# Fitting an antibody to a mixed polar and hydrophobic helical surface

The site on this bacterial nucleotidyltransferase substrate binding protein poses a mixed chemical problem. Its helices and loops place hydrophobic side chains among acids, bases and amides, so a binder has to cover the greasy parts without stranding polar groups away from water.

The target sequence is: MEYDLYRSAVIKEFEIILEQSGKLLKKILLPYFHSKKAVDRLVFKDIFRYAGQHGLLNIEEVERWLNYRDNRNITAHDYGFDLAEHTIPLIPLFIEDVNKLIMVINNESQG

The starting antibody Fv is: VH: EVKLHQSGAELVNPGASVKISCKAPGYNIKYHGMEWVKQRPGHGLEWIGEIYPYYGSTNYNEKFKDKATFTADTSSNTAYMQLSSLTSDDSAVYYCAKGALEYWGQGTTVTVSS VL: DIELTQSPSSMYASLGERVTITCKASQDIDKMLNWFQQKPGKSPKTLIYHTSMLQDGVPSRFSGSGSGQDYSLIISSLEFEDMGIYYCLQSSKYPKTFGGGTKLELK

This is the structural model for those sequences.
């Protein structure tokens, strides 16, 4: 019971942070586009692909962010034990990737 | 405006090493990738690798992993590529470029004497 | 390694002509494809990133399109200053790889 509650809370925080990461990065990418409308139409994966194209993330980081999105979709559609077992092993690396993204976002905001 | 300024041409002996600098006064290299590219006549463009200075992470094309070494000095905002054990095949123009090759340096010609 | 095959390897074209250069990847590269122009004696210049985004300062006669494995660079009306060699690059997987180039010459 207590272990299952921790796993559910971790999954929820993963999904929230993932969504917020995309929203923040989209704002940082705005100067690279000619209109806010073009930016608003970007799907999650394209946000991270564009970040890679501008040298904000390397190829492996972009791939991991795309995989986090794919894993979130698996978690949302699957039931039972497998939902958490796919996401929990990713959390340590996800935290590292989020910390890197925050530093990149802070630098771009100052410029 | 982003401008990348590379060190000047090098004429060197076989077996020597050379270190090419790439100054980036238009942005903070700490938070952006720096790419390195080789161009020989008749061989087109070859990606050597990249450095992301914030974490010191490097990604090398396997072809160049024993040839090239990337470093960066964030205090002087300068990236470096060292080429070691030079042979005539290393005679080329070498470029640095910001990000996914958005902005290119002017190139550095390395000539390895026969 | 992902192989990029550019076509044609060289071509002649007249001023005002619509020019199409293609780049075919050996696998899906998720639109992570850039186009560069190199004039004699100069460093490459980025024209297009992420398949279709024009780099700052690039004339609107240049456009790009594609998805999956198939990508194109289009010059809608060729101008004299467009002569040179054009390269594609994929940045989807390591190592990043260039196409073999397309030499564009005035007819």
């Amino acid at each position: 019971m207590e272990y299952d509650l921790y796993r559910s809370a971790v999954i929820k925080e993963f999904e929230i942070i993932l969504e917020q990461s995309g929203k923040l990065l989209k704002k940082i990418l705005l100067p690279y586009f000619h209109s806010k409308k073009a930016v608003d139409r970007l799907v999650f994966k394209d946000i991270f692909r564009y970040a890679g194209q501008h040298g904000l993330l390397n190829i492996e980081e972009v791939e991991r962010w795309l995989n986090y999105r794919d894993n979130r979709n698996i978690t949302a559609h699957d039931y039972g034990f497998d939902l958490a077992e796919h996401t929990i092993p990713l959390i340590p690396l996800f935290i590292e990737d989020v910390n890197k993204l925050i530093m990149v976002i802070n630098n771009e905001s100052q410029g | 405006e982003v401008k990348l300024h590379q060190s000047g041409a090098e004429l060197v002996n076989p077996g020597a090493s050379v270190k090419i600098s790439c100054k980036a006064p238009g942005y903070n290299i700490k938070y952006h990738g720096m790419e390195w590219v080789k161009q020989r006549p008749g061989h087109g463009l070859e990606w050597i690798g990249e450095i992301y200075p914030y974490y010191g992470s490097t990604n090398y094309n396997e072809k160049f992993k024993d040839k090239a070494t990337f470093t960066a000095d964030t205090s002087s905002n300068t990236a470096y590529m060292q080429l070691s054990s030079l042979t005539s095949d290393d005679s080329a123009v070498y470029y640095c470029a910001k990000g996914a090759l958005e902005y290119w340096g002017q190139g550095t010609t390395v000539t390895v004497s026969s | 390694d992902i192989e990029l095959t550019q076509s044609p390897s060289s071509m002649y074209a007249s001023l005002g002509e619509r020019v199409t250069i293609t780049c075919k990847a050996s696998q899906d590269i998720d639109k992570m494809l850039n186009w560069f122009q190199q004039k004699p004696g100069k460093s490459p210049k980025t024209l297009i990133y992420h398949t279709s985004m024009l780099q700052d300062g690039v004339p609107s006669r240049f456009s790009g399109s594609g998805s999956g494995q198939d990508y194109s660079l289009i010059i809608s009306s060729l101008e004299f200053e467009d002569m040179g060699i054009y390269y594609c690059l994929q940045s989807s997987k390591y190592p990043k790889t260039f196409g073999g180039g397309t030499k564009l010459e005035l007819k």

Every structure and binding outcome here is computed rather than measured. Numbering runs sequentially along each chain, not by an antibody scheme. Binder residues are marked VH or VL, and unmarked residues belong to the target.

## 1. VH G99F

Introduce VH G99F and you get a large decline in predicted binding. The CDR-H3 glycine only grazes H54 and G55, and with phenylalanine there the complex cannot be placed reliably. Probably there is no room for a ring. The starting design remains the current lead.

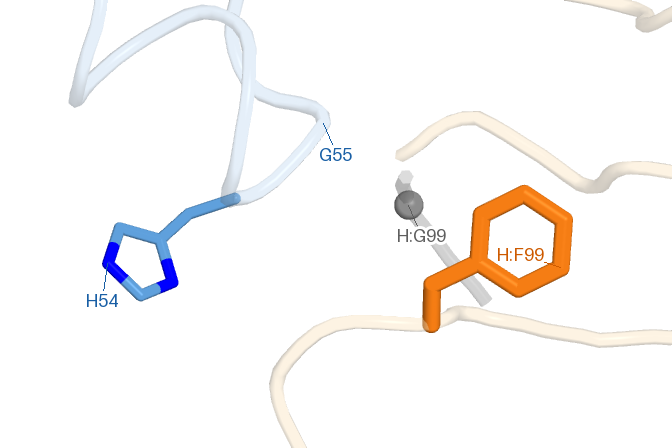
VH G99F laid onto the earlier pose near H54 and G55, with the old side chain gray, the new one orange and target residues blue. Each close-up shows one of several predicted models, with close polar atoms joined by dashes; some don't hold up in repeat predictions, and the text doesn't count them.

## 2. VH Y31L

The binder is altered by VH Y31L, and its predicted grip tightens. The CDR-H1 tyrosine rests on N107, whereas leucine settles against M103 and V104 and hydrogen-bonds to K100 through its backbone. An aliphatic side chain seems to suit this hydrophobic patch. Nearby, VH Y55 gains a hydrogen bond to E61 and VH H32 loses one to E108. This becomes the current lead.

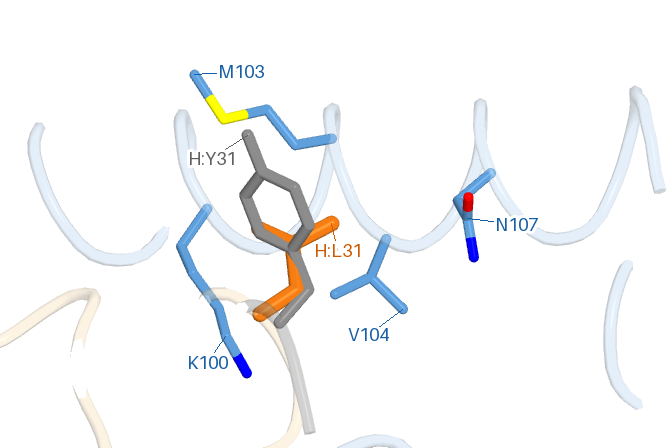
VH Y31L among K100, M103, V104 and N107, with the old binder laid onto the new pose.

## 3. VH N28R and VH L31F

Think of VH N28R with VH L31F as a predicted downgrade. Arginine turns a glancing contact with N107 into a hydrogen bond, but phenylalanine, lying on M103 and N107, gives up V104 and the backbone bond to K100. Losing leucine's fit may be the cost, though the mutations are not separated. Neither is kept.

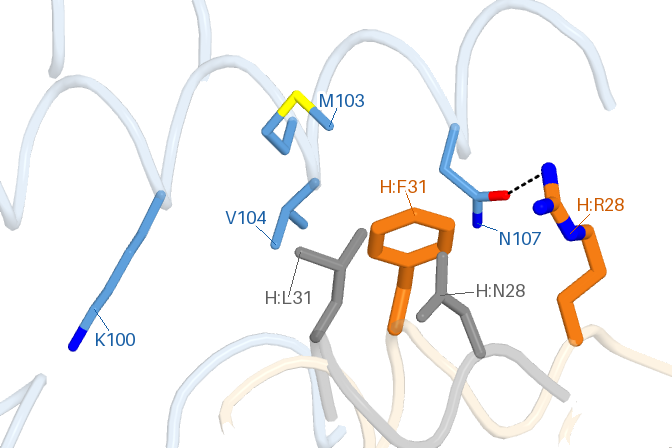
VH N28R and VH L31F with K100, M103, V104 and N107.

## 4. VL L33D and VL Y49I

The variant with VL L33D and VL Y49I is predicted to behave much like the current lead, which stays. Aspartate loses leucine's marginal contact with Q53. In the framework, isoleucine sits against Q53 and H54 without tyrosine's hydrogen bond to H54, suggesting that bond is dispensable.

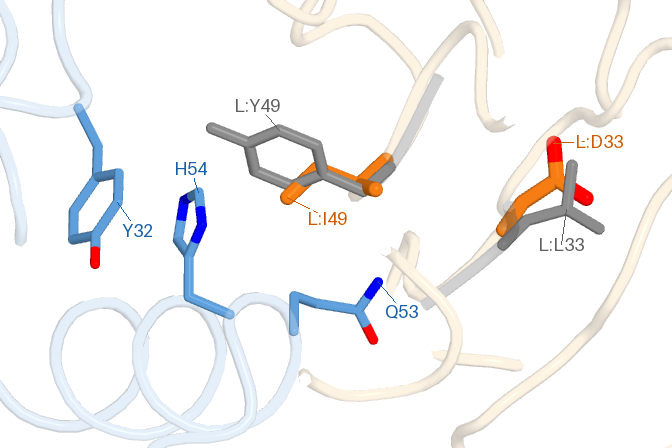
VL L33D and VL Y49I with Y32, Q53 and H54.

## 5. VL Y94L

With VL Y94L, modelled association is on par with the current lead. Leucine preserves the CDR-L3 contact with I59 and E60 but drops hydrogen bonds to N58 and the E60 backbone. Covering this surface may matter more than bonding to it. The mutation is not carried forward.

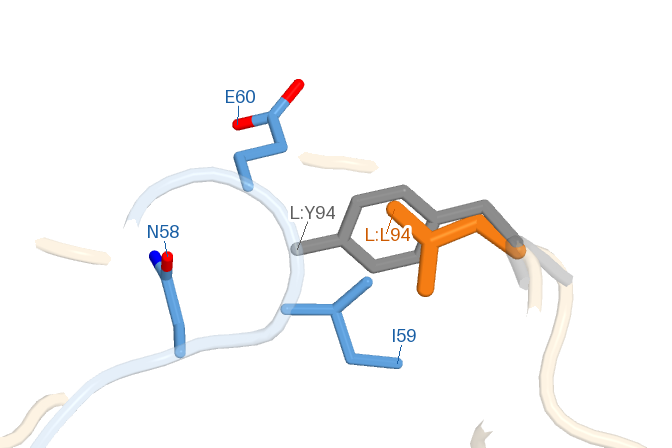
VL Y94L beside N58, I59 and E60.

## 6. VL S91Y

The outcome of VL S91Y is a large predicted loss of binding. The CDR-L3 serine hydrogen-bonds to Q53; tyrosine merely leans on it, and VL M32 loses its own Q53 contact. A rigid ring probably crowds the glutamine while removing a polar partner. Serine stays.

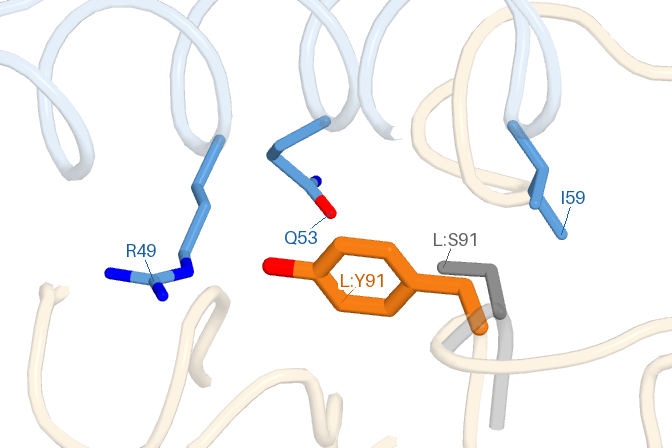
VL S91Y with R49, Q53 and I59.

## 7. VH L31V and VL K31L

Introduce VH L31V with VL K31L and predicted binding declines. Valine retains leucine's contacts with K100, M103 and V104, while the CDR-L1 mutation removes only a faint touch on Q53. The contacts do not explain the decline, and both mutations are dropped.

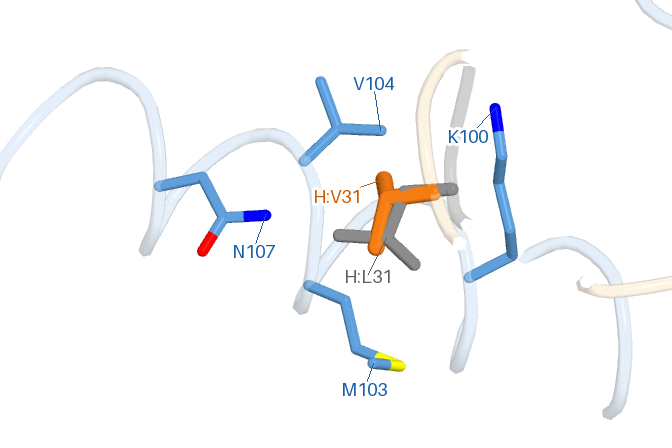
VH L31V against K100, M103, V104 and N107.

## 8. VH Y55R

Alter the binder by VH Y55R and its predicted grip loosens greatly. This CDR-H2 tyrosine hydrogen-bonds to E61 and D97 and lies against E61, E96 and K100. Despite those nearby acids, the arginine variant finds no dependable binding mode, so charge apparently cannot replace the ring and hydroxyl. Tyrosine stays.

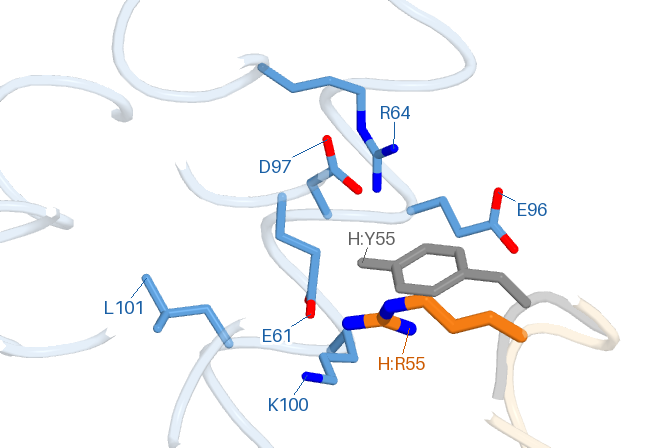
VH Y55R laid onto the earlier pose near E61, E96, D97 and K100.

## 9. VH Y55E

Think of VH Y55E as a downgrade to predicted binding. Tyrosine's network gives way to a carboxylate close to E61, where repulsion is likely. VH L31 also loses its hold on K100 and M103, so the disturbance reaches the next loop. The current lead stands.

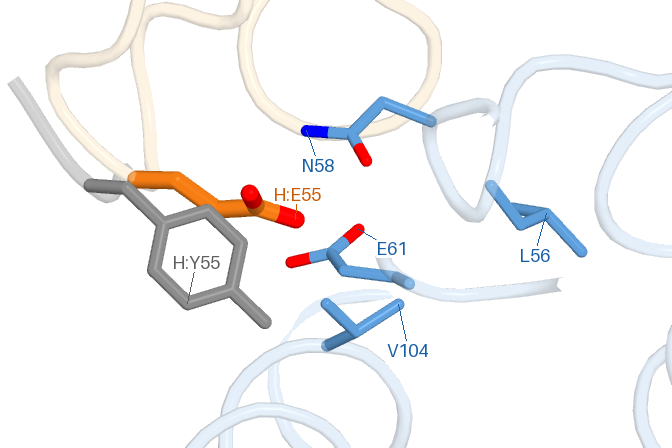
VH Y55E near L56, N58, E61 and V104, with the old binder laid onto the new pose.

## 10. VH Y54E

Variant VH Y54E is modelled as a compromised binder. This CDR-H2 tyrosine spans E96, K100 and M103, whereas glutamate just brushes M103, and VH L31 again loses K100 and M103. A broad ring probably covers these long side chains better than an acid can. The mutation is dropped.

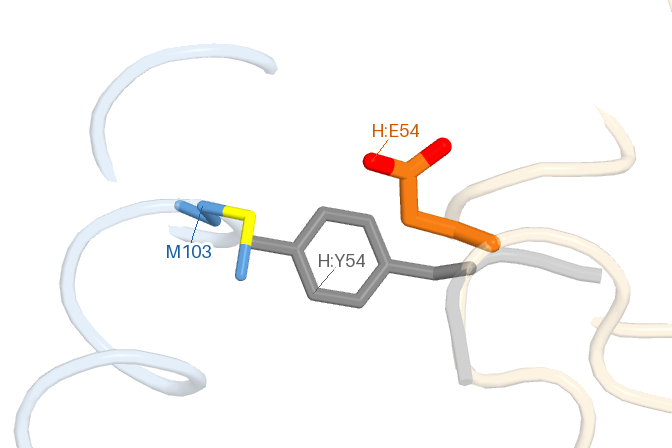
VH Y54E near M103, with the old binder laid onto the new pose.

## 11. VH Y52W and VH N59Y

For the binder carrying VH Y52W and VH N59Y, predicted association is favored over the current lead. At VH 52, tyrosine meets N58 and E61, while tryptophan lies along L56, L57 and N58. The new VH Y59 keeps asparagine's hydrogen bond to E60 and adds packing there. Broader CDR-H2 coverage may explain the gain, but neither mutation can be credited alone. Both join the current lead.

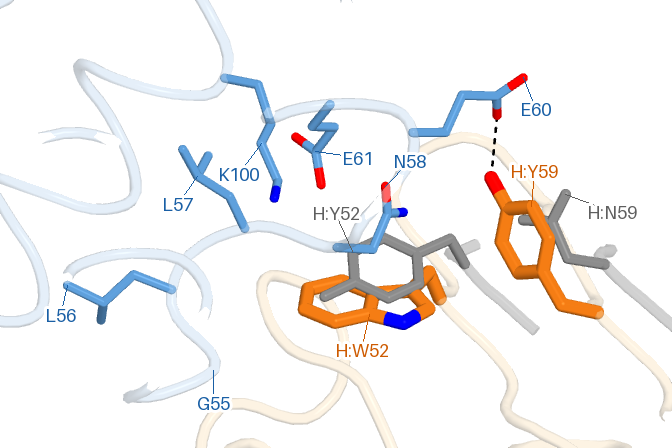
VH Y52W and VH N59Y along L56, L57, N58, E60 and E61.

## 12. VH G99A

The outcome of VH G99A is no real change in predicted binding. Where glycine skims Q53, H54 and G55, alanine rests on G55, and VL Y49 loses contact with Y50. There seems to be room for a methyl group, unlike the earlier ring. Glycine stays.

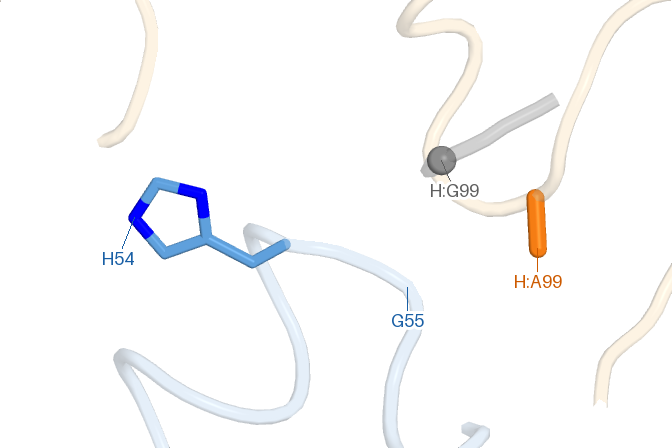
VH G99A beside H54 and G55.

## 13. VH E102L and VL H50I

Introduce VH E102L with VL H50I and predicted binding falls steeply. Leucine in CDR-H3 makes fuller contact with H54 than glutamate does. Isoleucine in CDR-L2 still meets Y50 and Q53 but loses the backbone hydrogen bond to Q53. Stripping polarity from this region may be costly, though either mutation could be responsible. Neither is kept.

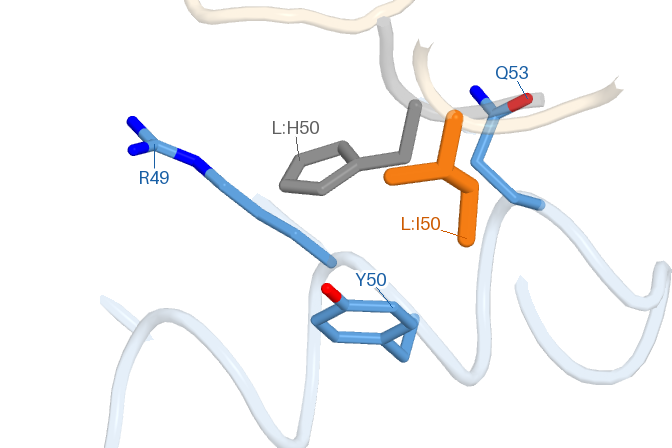
VL H50I with R49, Y50 and Q53.

## 14. VH H32R

The binder is altered by VH H32R, and its modelled grip tightens. The CDR-H1 histidine contacts L56 and V104. Arginine keeps L56, forms a salt bridge with E108 and hydrogen-bonds to the backbone of H54 and G55. Its reach and multiple donors appear to tie the target's loop and helix together. This becomes the current lead.

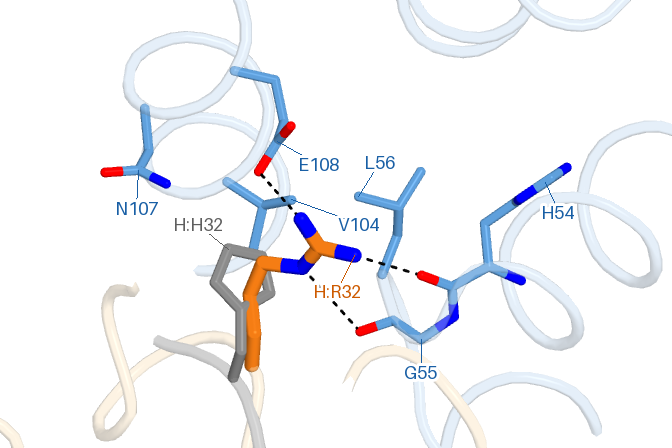
VH H32R among H54, G55, L56, V104 and E108.

## 15. VH L31Y and VL Y49L

Think of VH L31Y with VL Y49L as a predicted downgrade. The restored tyrosine touches M103 and N107 but loses V104 and the K100 bond. VL L49 retains H54 packing without the hydrogen bond or the Y50 contact. Earlier variants point toward VH 31 as the likelier cause, without settling it. Both mutations are dropped.

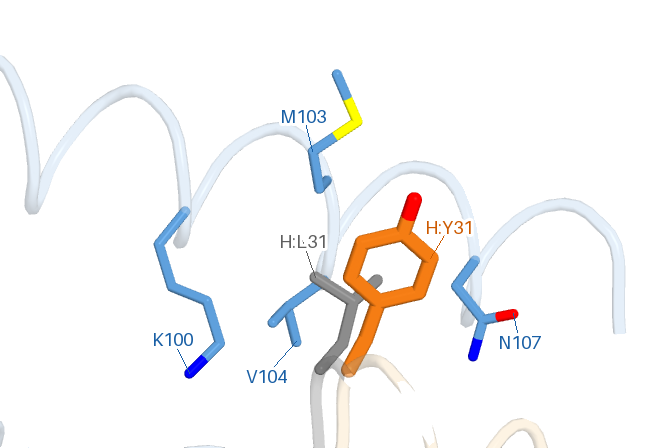
VH L31Y with K100, M103, V104 and N107.

## 16. VH L31Y and VH Y59N

With VH L31Y and VH Y59N, predicted association is strongly disfavored relative to the current lead. Tyrosine again forfeits V104 and K100, and asparagine scarcely reaches N58 and E60, losing the E60 hydrogen bond. The bond from VH Y55 to D97 and the salt bridge from VL D30 to R49 also go, suggesting a wider disturbance. Neither reversion is kept.

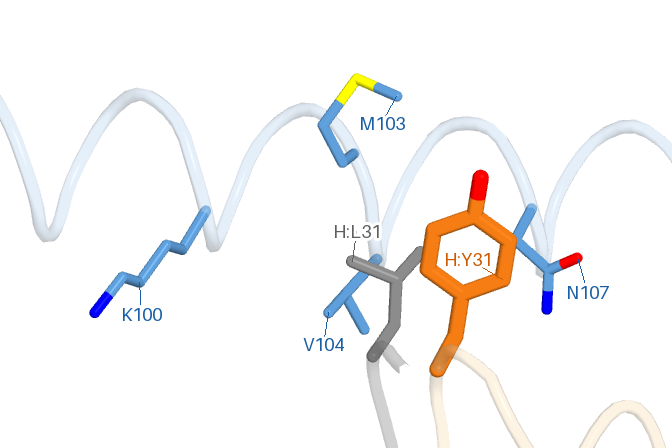
VH L31Y beside K100, M103, V104 and N107.

## 17. VH W52L and VH Y59F

The variant with VH W52L and VH Y59F is modelled as roughly equivalent to the current lead, which stays. Leucine trades L57 and N58 for E61, and phenylalanine has no lasting contact where tyrosine engages N58 and E60. VH E50 regains a hydrogen bond to N58 and VL Y94 returns to E60, which may compensate.

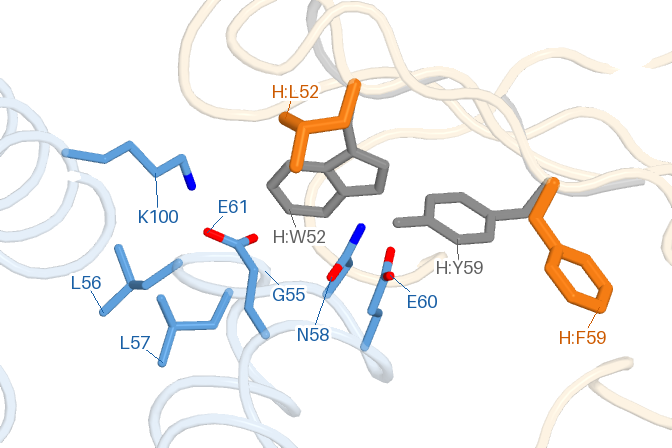
VH W52L and VH Y59F near L57, N58, E60 and E61.

## 18. VL S91K

The outcome of VL S91K is no real change in expected binding. Lysine replaces serine's bond to Q53 with one to that residue's backbone and lies alongside it. Length alone therefore seems acceptable here, given a flexible side chain that keeps a polar contact. Serine stays.

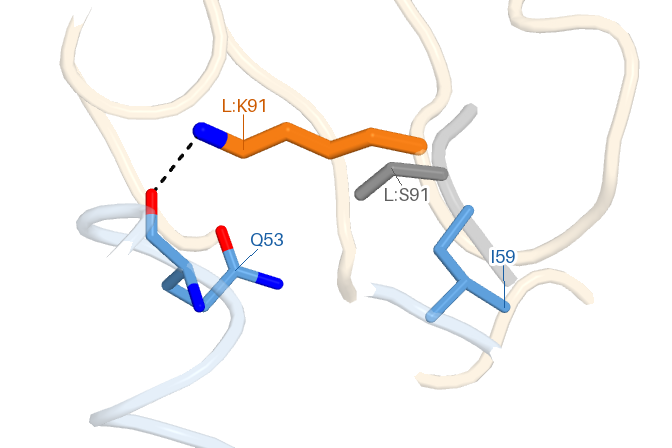
VL S91K with Q53 and I59.

## What this target wants

The best design overall is variant 14, which carries VH Y31L, VH H32R, VH Y52W and VH N59Y. It is predicted to bind far better than the start, with a confidently modelled interface.

Its sequence is: VH: EVKLHQSGAELVNPGASVKISCKAPGYNIKLRGMEWVKQRPGHGLEWIGEIWPYYGSTYYNEKFKDKATFTADTSSNTAYMQLSSLTSDDSAVYYCAKGALEYWGQGTTVTVSS VL: DIELTQSPSSMYASLGERVTITCKASQDIDKMLNWFQQKPGKSPKTLIYHTSMLQDGVPSRFSGSGSGQDYSLIISSLEFEDMGIYYCLQSSKYPKTFGGGTKLELK

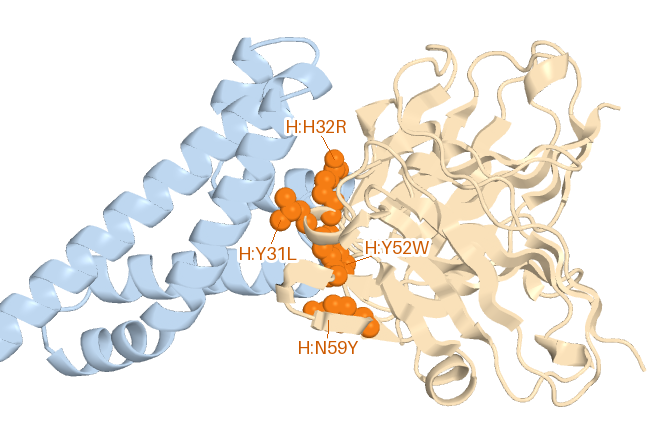
The final complex, with the target pale blue, the binder pale orange and side chains that differ from the start as orange spheres.

The predictions favor leucine at VH 31 against M103 and V104, and arginine at VH 32 between E108 and the backbone of H54 and G55. They favor tyrosines at VH 54 and VH 55, whose rings cover E96 and K100 while their hydroxyls can engage nearby acids. VH W52 and VH Y59 help as a pair along L57 to E60, although leucine with phenylalanine does about as well.

Around Q53, the predictions favor keeping a hydrogen-bonding residue at VL 91, either serine or lysine, and retaining the polar pair VH E102 and VL H50. Aliphatic replacements appear tolerable at VL 94 and, less certainly, VL 49.

They disfavor rings at VH 31, VH 99 and VL 91, glutamate at VH 54, and either charge at VH 55. On this surface a nearby opposite charge does not seem to be enough: the side chain also has to fit.